Substitutions in a minibinder against a YceI-like protein

The target is a lipid/polyisoprenoid-binding YceI-like domain-containing protein from Actinomycetes.

Target sequence: MTNATVQPPAVGTYLIDPSTSTIRFTTRHMFGAQAVKGTFDLRSGEILVADPLTASQVAASASADSFATGNPKRDKHVKSADFLQAEAHPEISFRSSELIRDDASWRLRGTITARGNTAPIELTIIEATTDPTGLALRATGKVDRYAHGITKGKGMAARYLTLDISAHANRV

Starting binder sequence: MTKEEIEEEIAVAKEAMEILRKYIFELYKDNPGGNFSPKDRKLLEQDEANLIFAEAYLEALEKQL

Here is the predicted structure of the unmutated complex.
């Protein structure tokens, strides 16, 4: 019974459930000396599972003003015009362009738009569980904040953020 | 590190210190009279420790010039 229970997801539209899905990130602060963990809230997302699976598409939206690291002064500052400018750009969006099979893993290429700037990103899907009614994914990636014009605070926050995304989606 | 790289890193350290001083100022502003809530006291201690760290880092960079 090795791998006999792994099945491809059924073709169709799946809606990501924000209440059971998480966007976690890790970055480094204080000239790289401190790891900082935080979250964004997912607002919505959709997975169009296609045949072939490589033709599948993903779109998702997160709330910029949901940035949270447990430090209210830092969180307020990151949401300001110095960084996310969340009032003017309340949505951080992802749109996929390509789903690629690479050895034992799947890579999801696309773009993130944050602070009005669109830049490429590649997510690695590291876990996937599927049944006829649902899909659970875990993906990792790296965001370059400079590509979004977010270049202040270099000693306070690193250029790159490591994402760890857990998405649960229901077939509609 | 080259002299130019050290000078750039000095500027980065000074920016970090400015941000930390702003955070500390905001904590005092939110706690007039210096009566910090337990949560804000923890945040203040963290920011003060980070400022001390940044000052030491800046001092070490300046010694390389």
């Amino acid at each position: 019974m090795t791998n006999a229970t792994v099945q491809p997801p059924a073709v169709g539209t799946y809606l990501i459930d924000p209440s059971t899905s998480t966007i976690r990130f890790t970055t480094r602060h204080m000239f790289g000396a401190q790891a900082v963990k935080g979250t964004f809230d997912l607002r919505s997302g959709e997975i169009l599972v296609a045949d072939p699976l490589t033709a599948s598409q993903v779109a998702a939206s997160a709330s910029a003003d949901s940035f949270a690291t447990g430090n209210p002064k830092r969180d307020k500052h990151v949401k300001s015009a110095d960084f996310l400018q969340a009032e003017a750009h309340p949505e951080i969006s992802f749109r996929s362009s390509e789903l690629i099979r690479d050895d034992a893993s799947w890579r999801l290429r696309g773009t993130i738009t944050a602070r009005g700037n669109t830049a490429p990103i590649e997510l690695t899907i590291i876990e996937a569980t599927t049944d006829p009614t649902g899909l659970a994914l875990r993906a990792t990636g790296k965001v370059d904040r400079y590509a979004h014009g977010i270049t202040k605070g270099k000693g306070m926050a690193a250029r790159y953020l490591t994402l760890d995304i857990s998405a649960h989606a229901n077939r509609v | 590190m080259t002299k130019e790289e050290i000078e750039e890193e000095i500027a980065v350290a000074k920016e970090a210190m400015e941000i930390l001083r702003k955070y500390i100022f905001e904590l005092y502003k939110d706690n007039p009279g210096g009566n910090f809530s337990p949560k804000d006291r923890k945040l203040l201690e963290q920011d003060e420790a980070n400022l001390i760290f940044a000052e030491a880092y800046l001092e070490a960079l300046e010694k390389q010039l």

All structures here are predicted, and every binding outcome is computed from them rather than measured.

Q: What does p.Glu9Asp/p.Tyr23Phe, in helix 1, do to the starting design?

A: Predicted binding is reduced, so the starting design remains the current lead. Binder Tyr23 lies against target Lys73, Arg74 and His77 and hydrogen-bonds to His77, while binder Glu9 only grazes target Phe31. The variant cannot be placed confidently on the target. Phenylalanine lacks the hydroxyl needed for that bond, a plausible cause, but the shorter side chain at position 9 may also contribute.

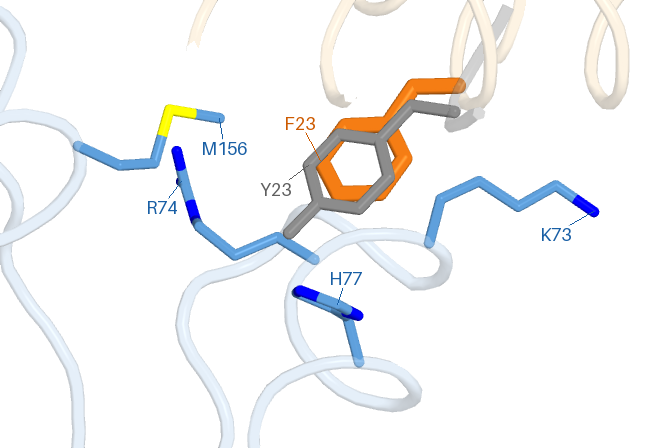
Binder p.Tyr23Phe with target Lys73, Arg74, His77 and Met156, showing the old side chain in gray, the new one in orange and target residues in blue. These views use one predicted model apiece and draw its polar contacts as dashes; the discussion ignores those that don't recur across predictions.

Q: How does p.Gln46Glu, in helix 2, fare?

A: Predicted binding is essentially unchanged. Neither glutamine nor glutamate makes a lasting contact with the target here, which probably explains why the added negative charge matters little. The current lead keeps Gln46.

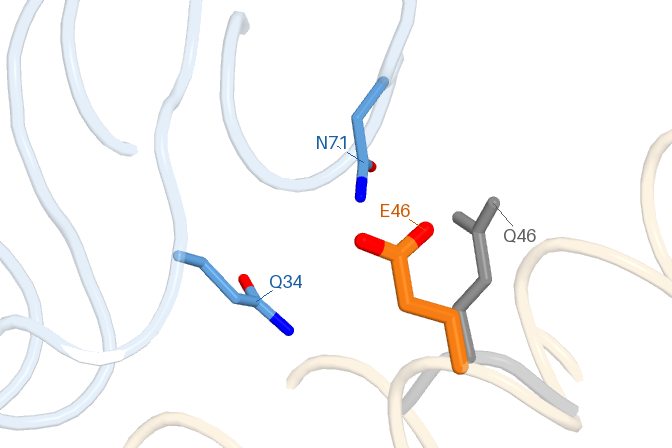
Binder p.Gln46Glu, shown with target Gln34 and Asn71.

Q: What follows from p.Ile19His in helix 1?

A: The design is less likely to bind, by the model, and Ile19 stays. The isoleucine rests against target His77 and Met156; with histidine, no reliable bound arrangement emerges. A flat, polar ring seems a poor replacement for a branched hydrocarbon beside the methionine.

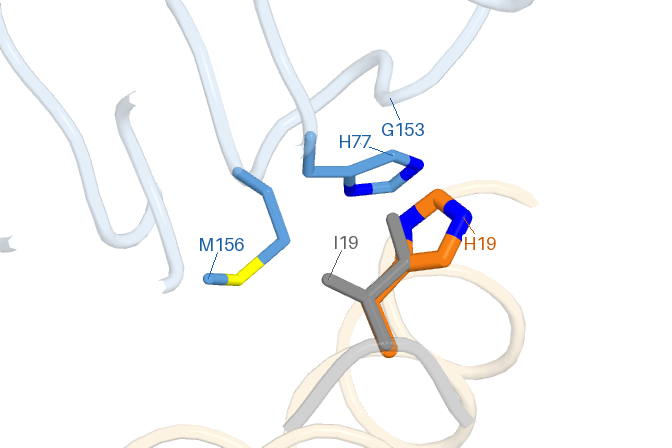
Binder p.Ile19His with target His77, Gly153 and Met156.

Q: What happens with p.Ala16Val/p.Glu59Ala, one substitution in each helix?

A: Predicted binding stays about level, and neither is carried forward. Binder Ala16 touches target Phe31, Gly155 and Met156. Valine keeps these and reaches target Met30, but binder Glu15 loses its hydrogen bond to the backbone of target Gly153, so the changes may offset each other. Binder position 59 has no consistent target contact with either residue.

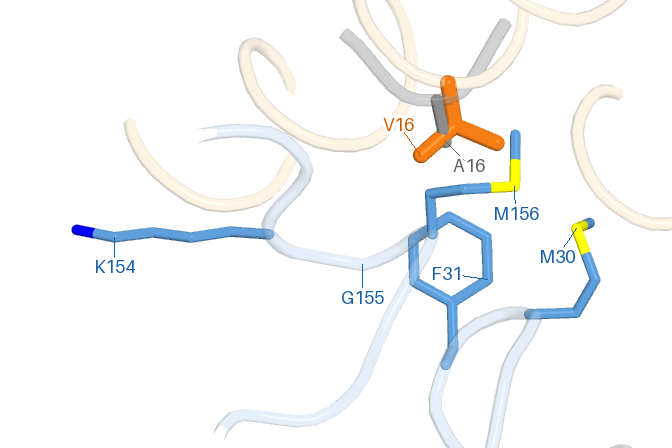
Binder p.Ala16Val among target Met30, Phe31, Lys154, Gly155 and Met156.

Q: How does p.Ala16Asp compare with the current lead?

A: It is a predicted loss and is dropped. Where alanine fits against target Phe31, Gly155 and Met156, aspartate leaves the model unsure how the binder sits. Burying a carboxylate in this largely nonpolar patch would strip away its water without supplying a partner charge, which is a likely reason.

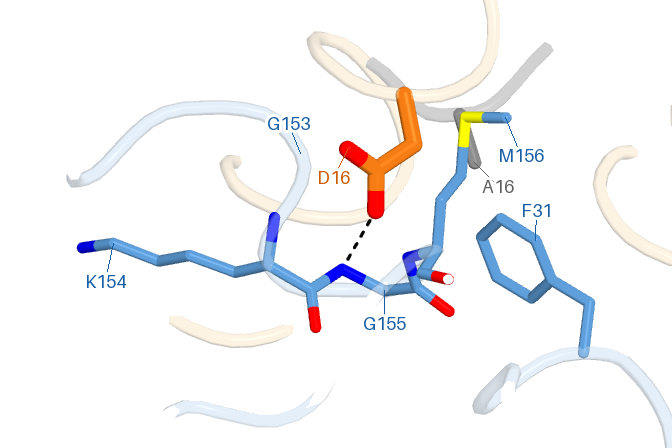
Binder p.Ala16Asp with target Phe31, Gly153, Lys154, Gly155 and Met156.

Q: What is the effect of p.Glu9Tyr, early in helix 1?

A: Predicted binding is reduced, and Glu9 is retained. The glutamate only brushes target Phe31, and the tyrosine variant has no dependable placement. So faint a contact does not explain the loss. The position's sensitivity is, however, a further reason not to blame the first step on p.Tyr23Phe alone.

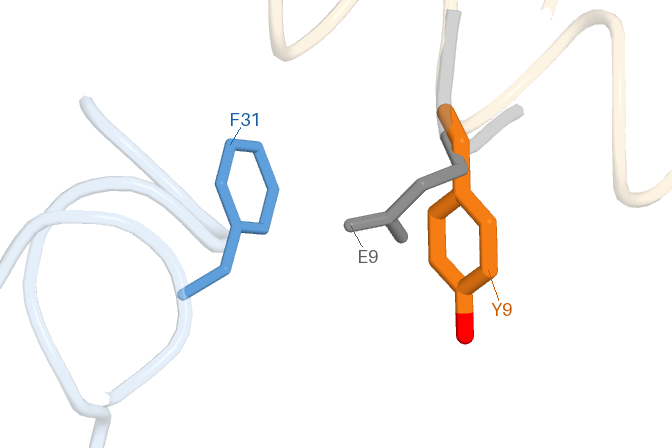
Binder p.Glu9Tyr, shown with target Phe31.

Q: What comes of p.Asn50Ser in helix 2?

A: By the model, this variant is less likely to bind, so it is set aside. Binder Asn50 leans on target Met30 and hydrogen-bonds to target Gln34. With serine, the complex is uncertain. Serine is also polar, but it may be too short to serve both partners.

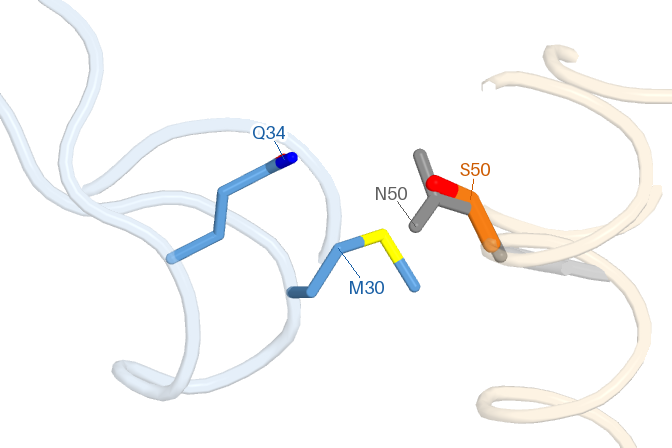
Binder p.Asn50Ser with target Met30 and Gln34.

Q: How does the design respond to p.Ala16Thr?

A: Predicted binding is improved, and this becomes the current lead. Threonine keeps target Phe31 and Met156, gives up Gly155 and gains Met30. Binder Tyr23 now also touches target Met156, while the bond from binder Glu15 to target Gly153 disappears. A slightly larger side chain may fill this nonpolar patch better. Yet the similarly shaped valine, tried with p.Glu59Ala, also reaches Met30 without a gain, so the contacts do not fully explain threonine's advantage.

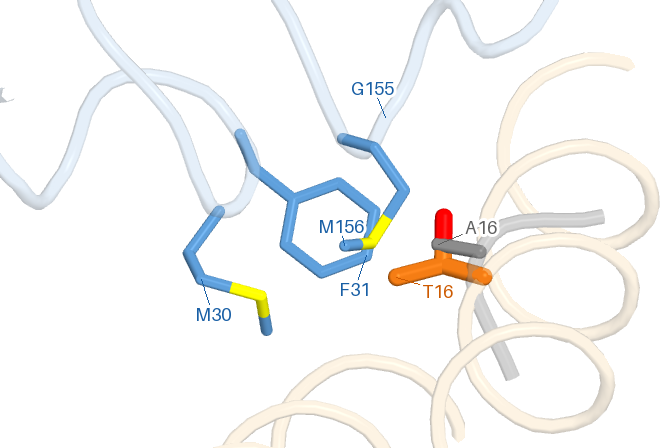
Binder p.Ala16Thr among target Met30, Phe31, Gly155 and Met156.

Q: What does p.Val12Ile, a turn earlier in helix 1, bring?

A: There is no appreciable predicted change, and Val12 stays. In the current lead, the valine touches target Phe31 and Lys154. Isoleucine retains only Lys154, while elsewhere binder Lys39 meets target Pro72. The extra carbon appears to redistribute contacts without a net benefit.

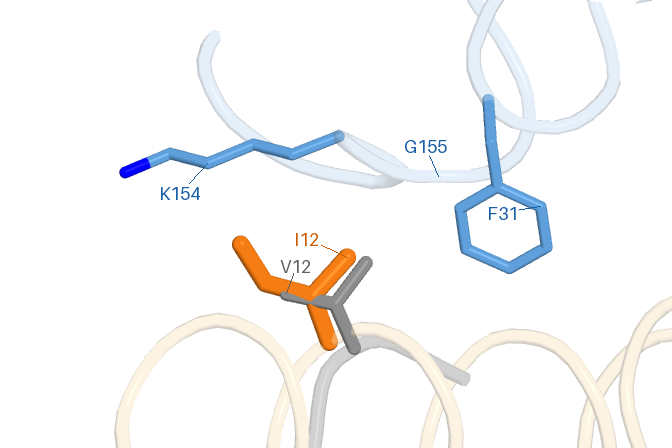
Binder p.Val12Ile with target Phe31, Lys154 and Gly155.

Q: How does p.Leu43Asn, in helix 2, turn out?

A: It gives a predicted gain and joins Thr16 in the current lead. Leucine lies against target Asn71 and Pro72; asparagine stays against Asn71 and hydrogen-bonds to the backbone of target Gly70. New hydrogen bonds also link binder Asp47 to target Asn71 and binder Asn50 to target His29, and binder Lys39 touches target Pro72. An amide, which can donate a hydrogen bond, probably suits this polar loop better than a hydrocarbon does.

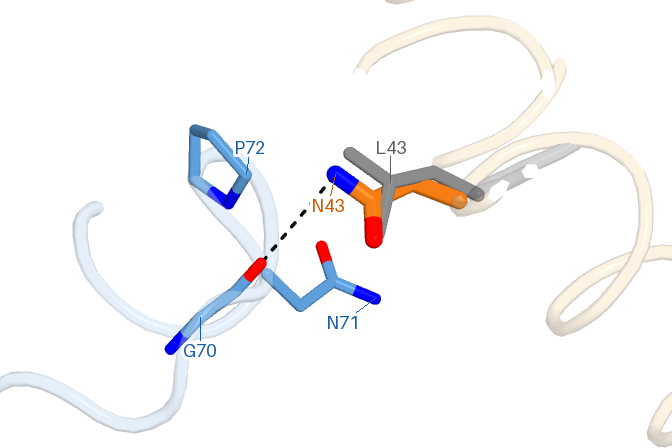
Binder p.Leu43Asn with target Gly70, Asn71 and Pro72.

Q: What happens when helix 1 carries p.Leu20Gln?

A: Predicted binding is reduced, so Leu20 remains. The leucine contacts target Met30, whereas glutamine contacts target Met156 instead. Binder Ala13, Phe53 and Ala54 all lose touch with target Phe31. A polar amide here appears to unsettle the hydrophobic packing of both helices around that ring.

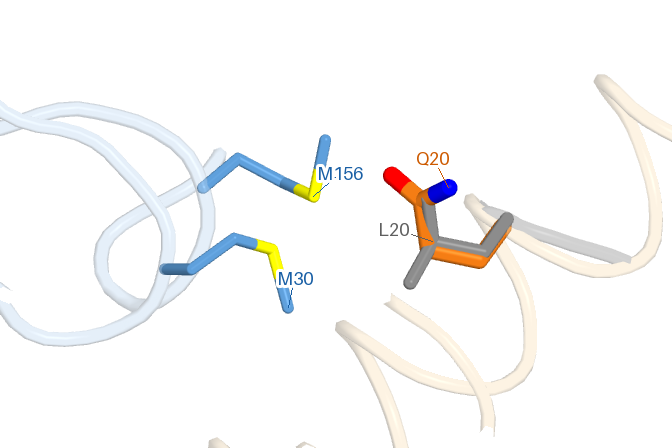
Binder p.Leu20Gln, shown with target Met30 and Met156.

Q: Where does p.Asn43Asp/p.Tyr57Arg, in helix 2, leave the design?

A: It is about as likely to bind, by the model, and the current lead stands. Binder Asp43 only skims target Asn71 and Pro72 and lacks the bond to the Gly70 backbone, which binder Lys39 now makes. The bonds from binder Asp47 and Asn50 to target Asn71 and His29 vanish, as does the contact of binder Phe53 with target Met30. Binder Arg57 meets target Phe31, as tyrosine does. Losses and gains may cancel, but this step cannot separate them.

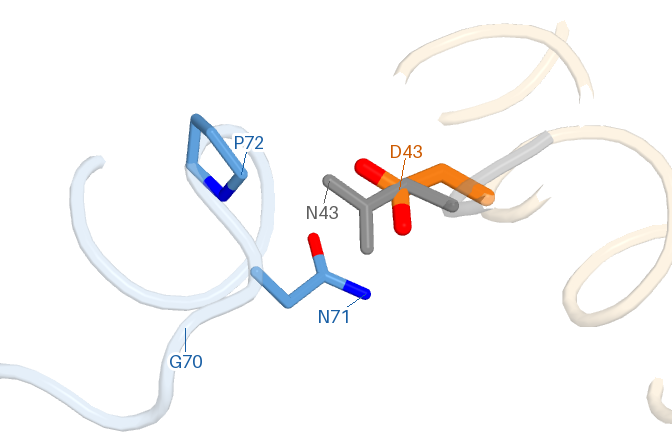
Binder p.Asn43Asp with target Gly70, Asn71 and Pro72.

Q: What is the result of p.Thr16Leu/p.Asn43His?

A: The predicted loss is large, and both are discarded. Binder Leu16 keeps target Met30, Phe31 and Met156 and adds Gly155; binder His43 keeps target Gly70 and Asn71 and adds Pro72. Binder Glu15 regains its bond to target Gly153. However, binder Ala13 parts from target Phe31, and binder Asp47 and Asn50 lose their bonds to target Asn71 and His29. The extra bulk may shift the helices, though neither substitution can be singled out.

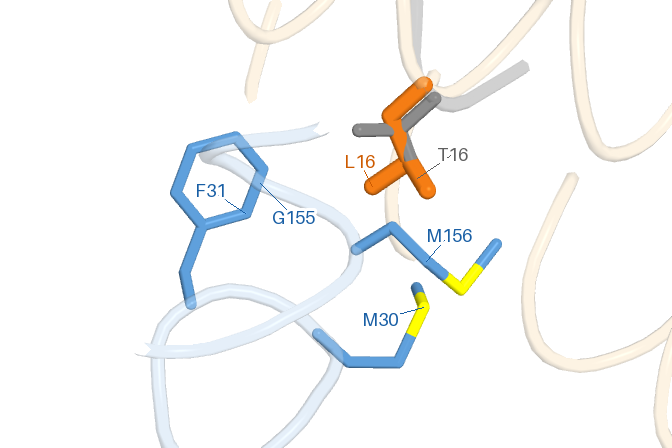
Binder p.Thr16Leu among target Met30, Phe31, Gly155 and Met156.

Q: How does p.Ile19His behave now that the binder carries Thr16 and Asn43?

A: Predicted binding is greatly reduced, and Ile19 is kept. Isoleucine still sits against target His77 and Met156, and histidine again yields no trustworthy complex. A loss in both backgrounds suggests that the preference belongs to the site itself.

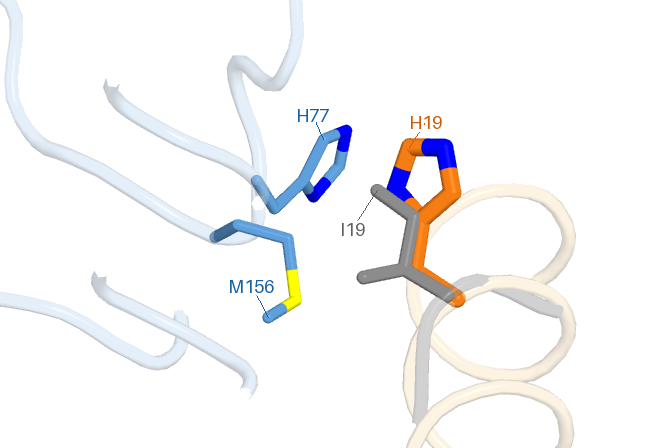
Binder p.Ile19His, shown with target His77 and Met156.

Q: What does p.Glu26Trp/p.Asp47His do across the two helices?

A: It makes the design far less likely to bind, by the model, and is not adopted. Binder position 26 still touches target Lys73, and position 47 still hydrogen-bonds to target Asn71. Farther along helix 2, Asn50 loses its bond to target His29 and Phe53 leaves target Met30. Those same losses accompany the neutral p.Asn43Asp/p.Tyr57Arg step, so the contacts do not account for a drop this large.

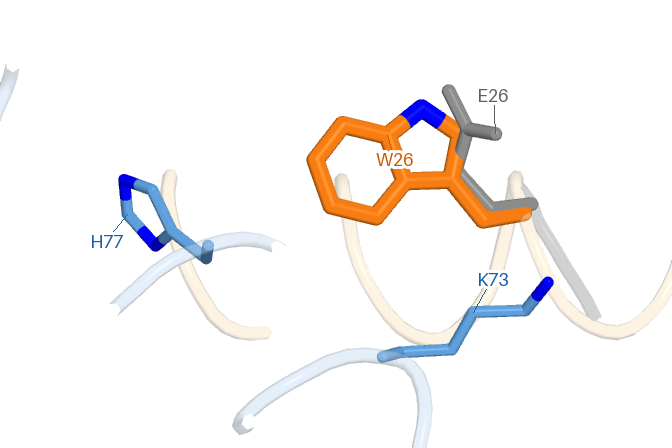
Binder p.Glu26Trp with target Lys73 and His77.

Q: How does p.Ala13Met, in helix 1, fare?

A: It brings a large predicted loss, so Ala13 stays. The alanine's methyl group lies directly against target Phe31, and the model finds no convincing placement for the methionine variant. Both residues are nonpolar, so a lack of room for the longer side chain is the likelier problem.

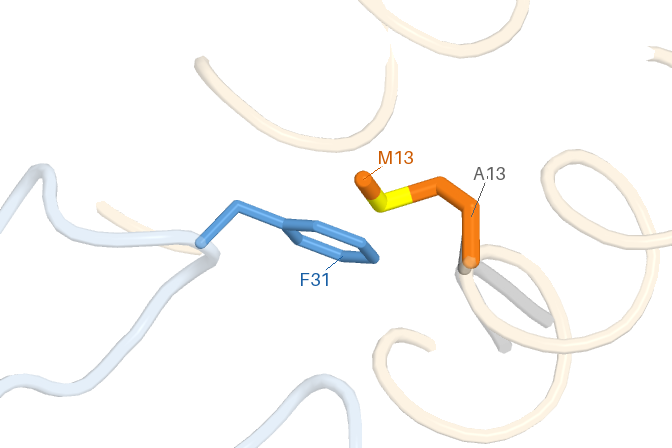
Binder p.Ala13Met, shown with target Phe31.

Q: What follows from p.Glu26Gly/p.Tyr57Arg?

A: Predicted binding is improved, and both enter the current lead. Binder Glu26 rests against target Lys73, which glycine hardly reaches. Binder Arg57 preserves the tyrosine's contact with target Phe31, and arginine's positive charge can interact favorably with an aromatic ring. Still, the contacts show no clear cause. Arg57 also appears in a neutral step, and neither substitution is tested alone, so the gain belongs to the pair.

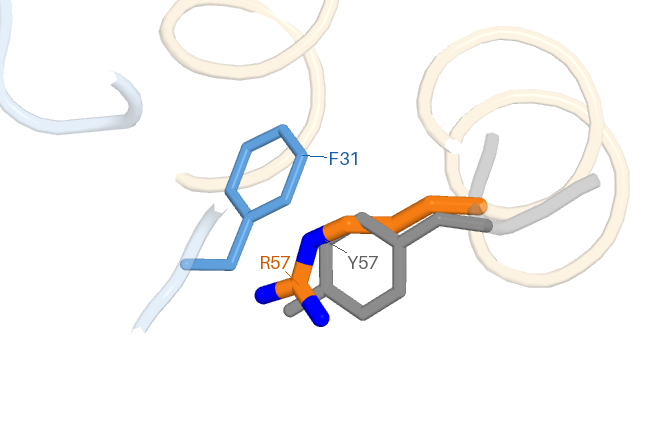
Binder p.Tyr57Arg, shown with target Phe31.

Q: What is the effect of p.Leu27Phe, late in helix 1?

A: The design is far more likely to bind, by the model, and becomes the current lead. Leucine touches only target Lys73, while phenylalanine covers both Pro72 and Lys73. Binder Lys39 moves from target Pro72 to Gly70. Aromatic rings often fit well against proline and the hydrocarbon stem of lysine, which plausibly explains the gain.

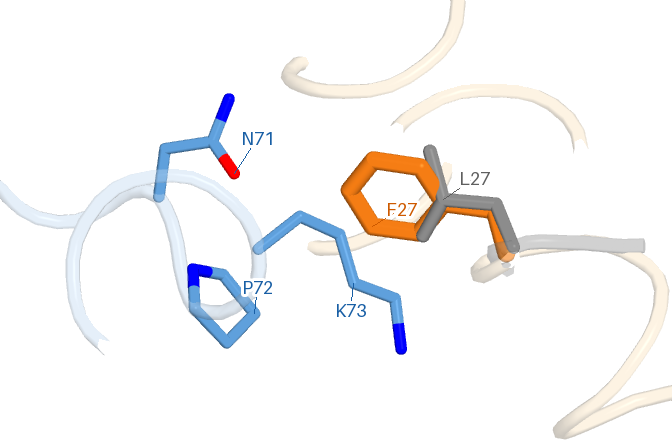
Binder p.Leu27Phe with target Asn71, Pro72 and Lys73.

The best design overall carries p.Ala16Thr/p.Glu26Gly/p.Leu27Phe/p.Leu43Asn/p.Tyr57Arg. Its predicted binding is greatly improved over the start, and its interface is modelled with confidence.

Final binder sequence: MTKEEIEEEIAVAKETMEILRKYIFGFYKDNPGGNFSPKDRKNLEQDEANLIFAEARLEALEKQL

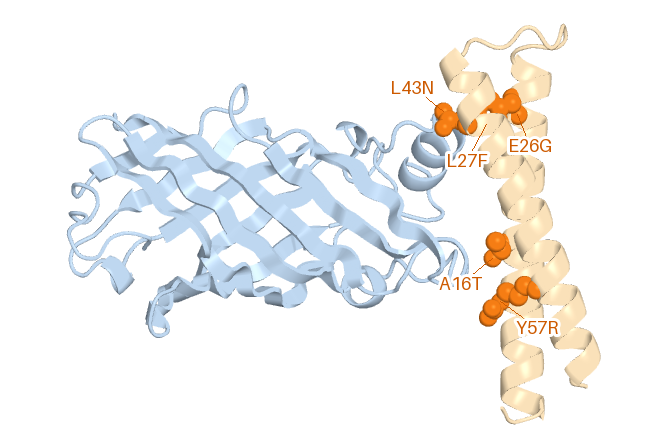
The whole final complex, with the target in pale blue, the binder in pale orange and side chains that differ from the start as orange spheres.

The predictions favor a close, mostly nonpolar fit around target Met30, Phe31 and Met156. The binder supplies it through Val12, Ala13, Thr16, Ile19 and Leu20 in helix 1, and Phe53, Ala54 and Arg57 in helix 2. Position 13 does best small, positions 19 and 20 aliphatic, and position 16 with threonine among the residues tried.

Along target Gly70 to His77, the predictions favor aromatic packing alongside polar partners. Binder Phe27 covers target Pro72 and Lys73, and binder Tyr23 lies along the target helix, hydrogen-bonded to His77. Target Lys73 also forms a salt bridge with binder Asp30 and a hydrogen bond with the backbone of binder Gly26. In helix 2, binder Asn43, Asp47 and Asn50 hydrogen-bond to target Gly70, Asn71 and Gln34, respectively.

By the model, the things to avoid in the binder are bulk at position 13, negative charge at 16, polar replacements at 19 and 20, a shortened side chain at 50 and tyrosine at 9. The losses with p.Glu9Asp/p.Tyr23Phe, p.Thr16Leu/p.Asn43His and p.Glu26Trp/p.Asp47His argue against those pairs, without showing which member is responsible.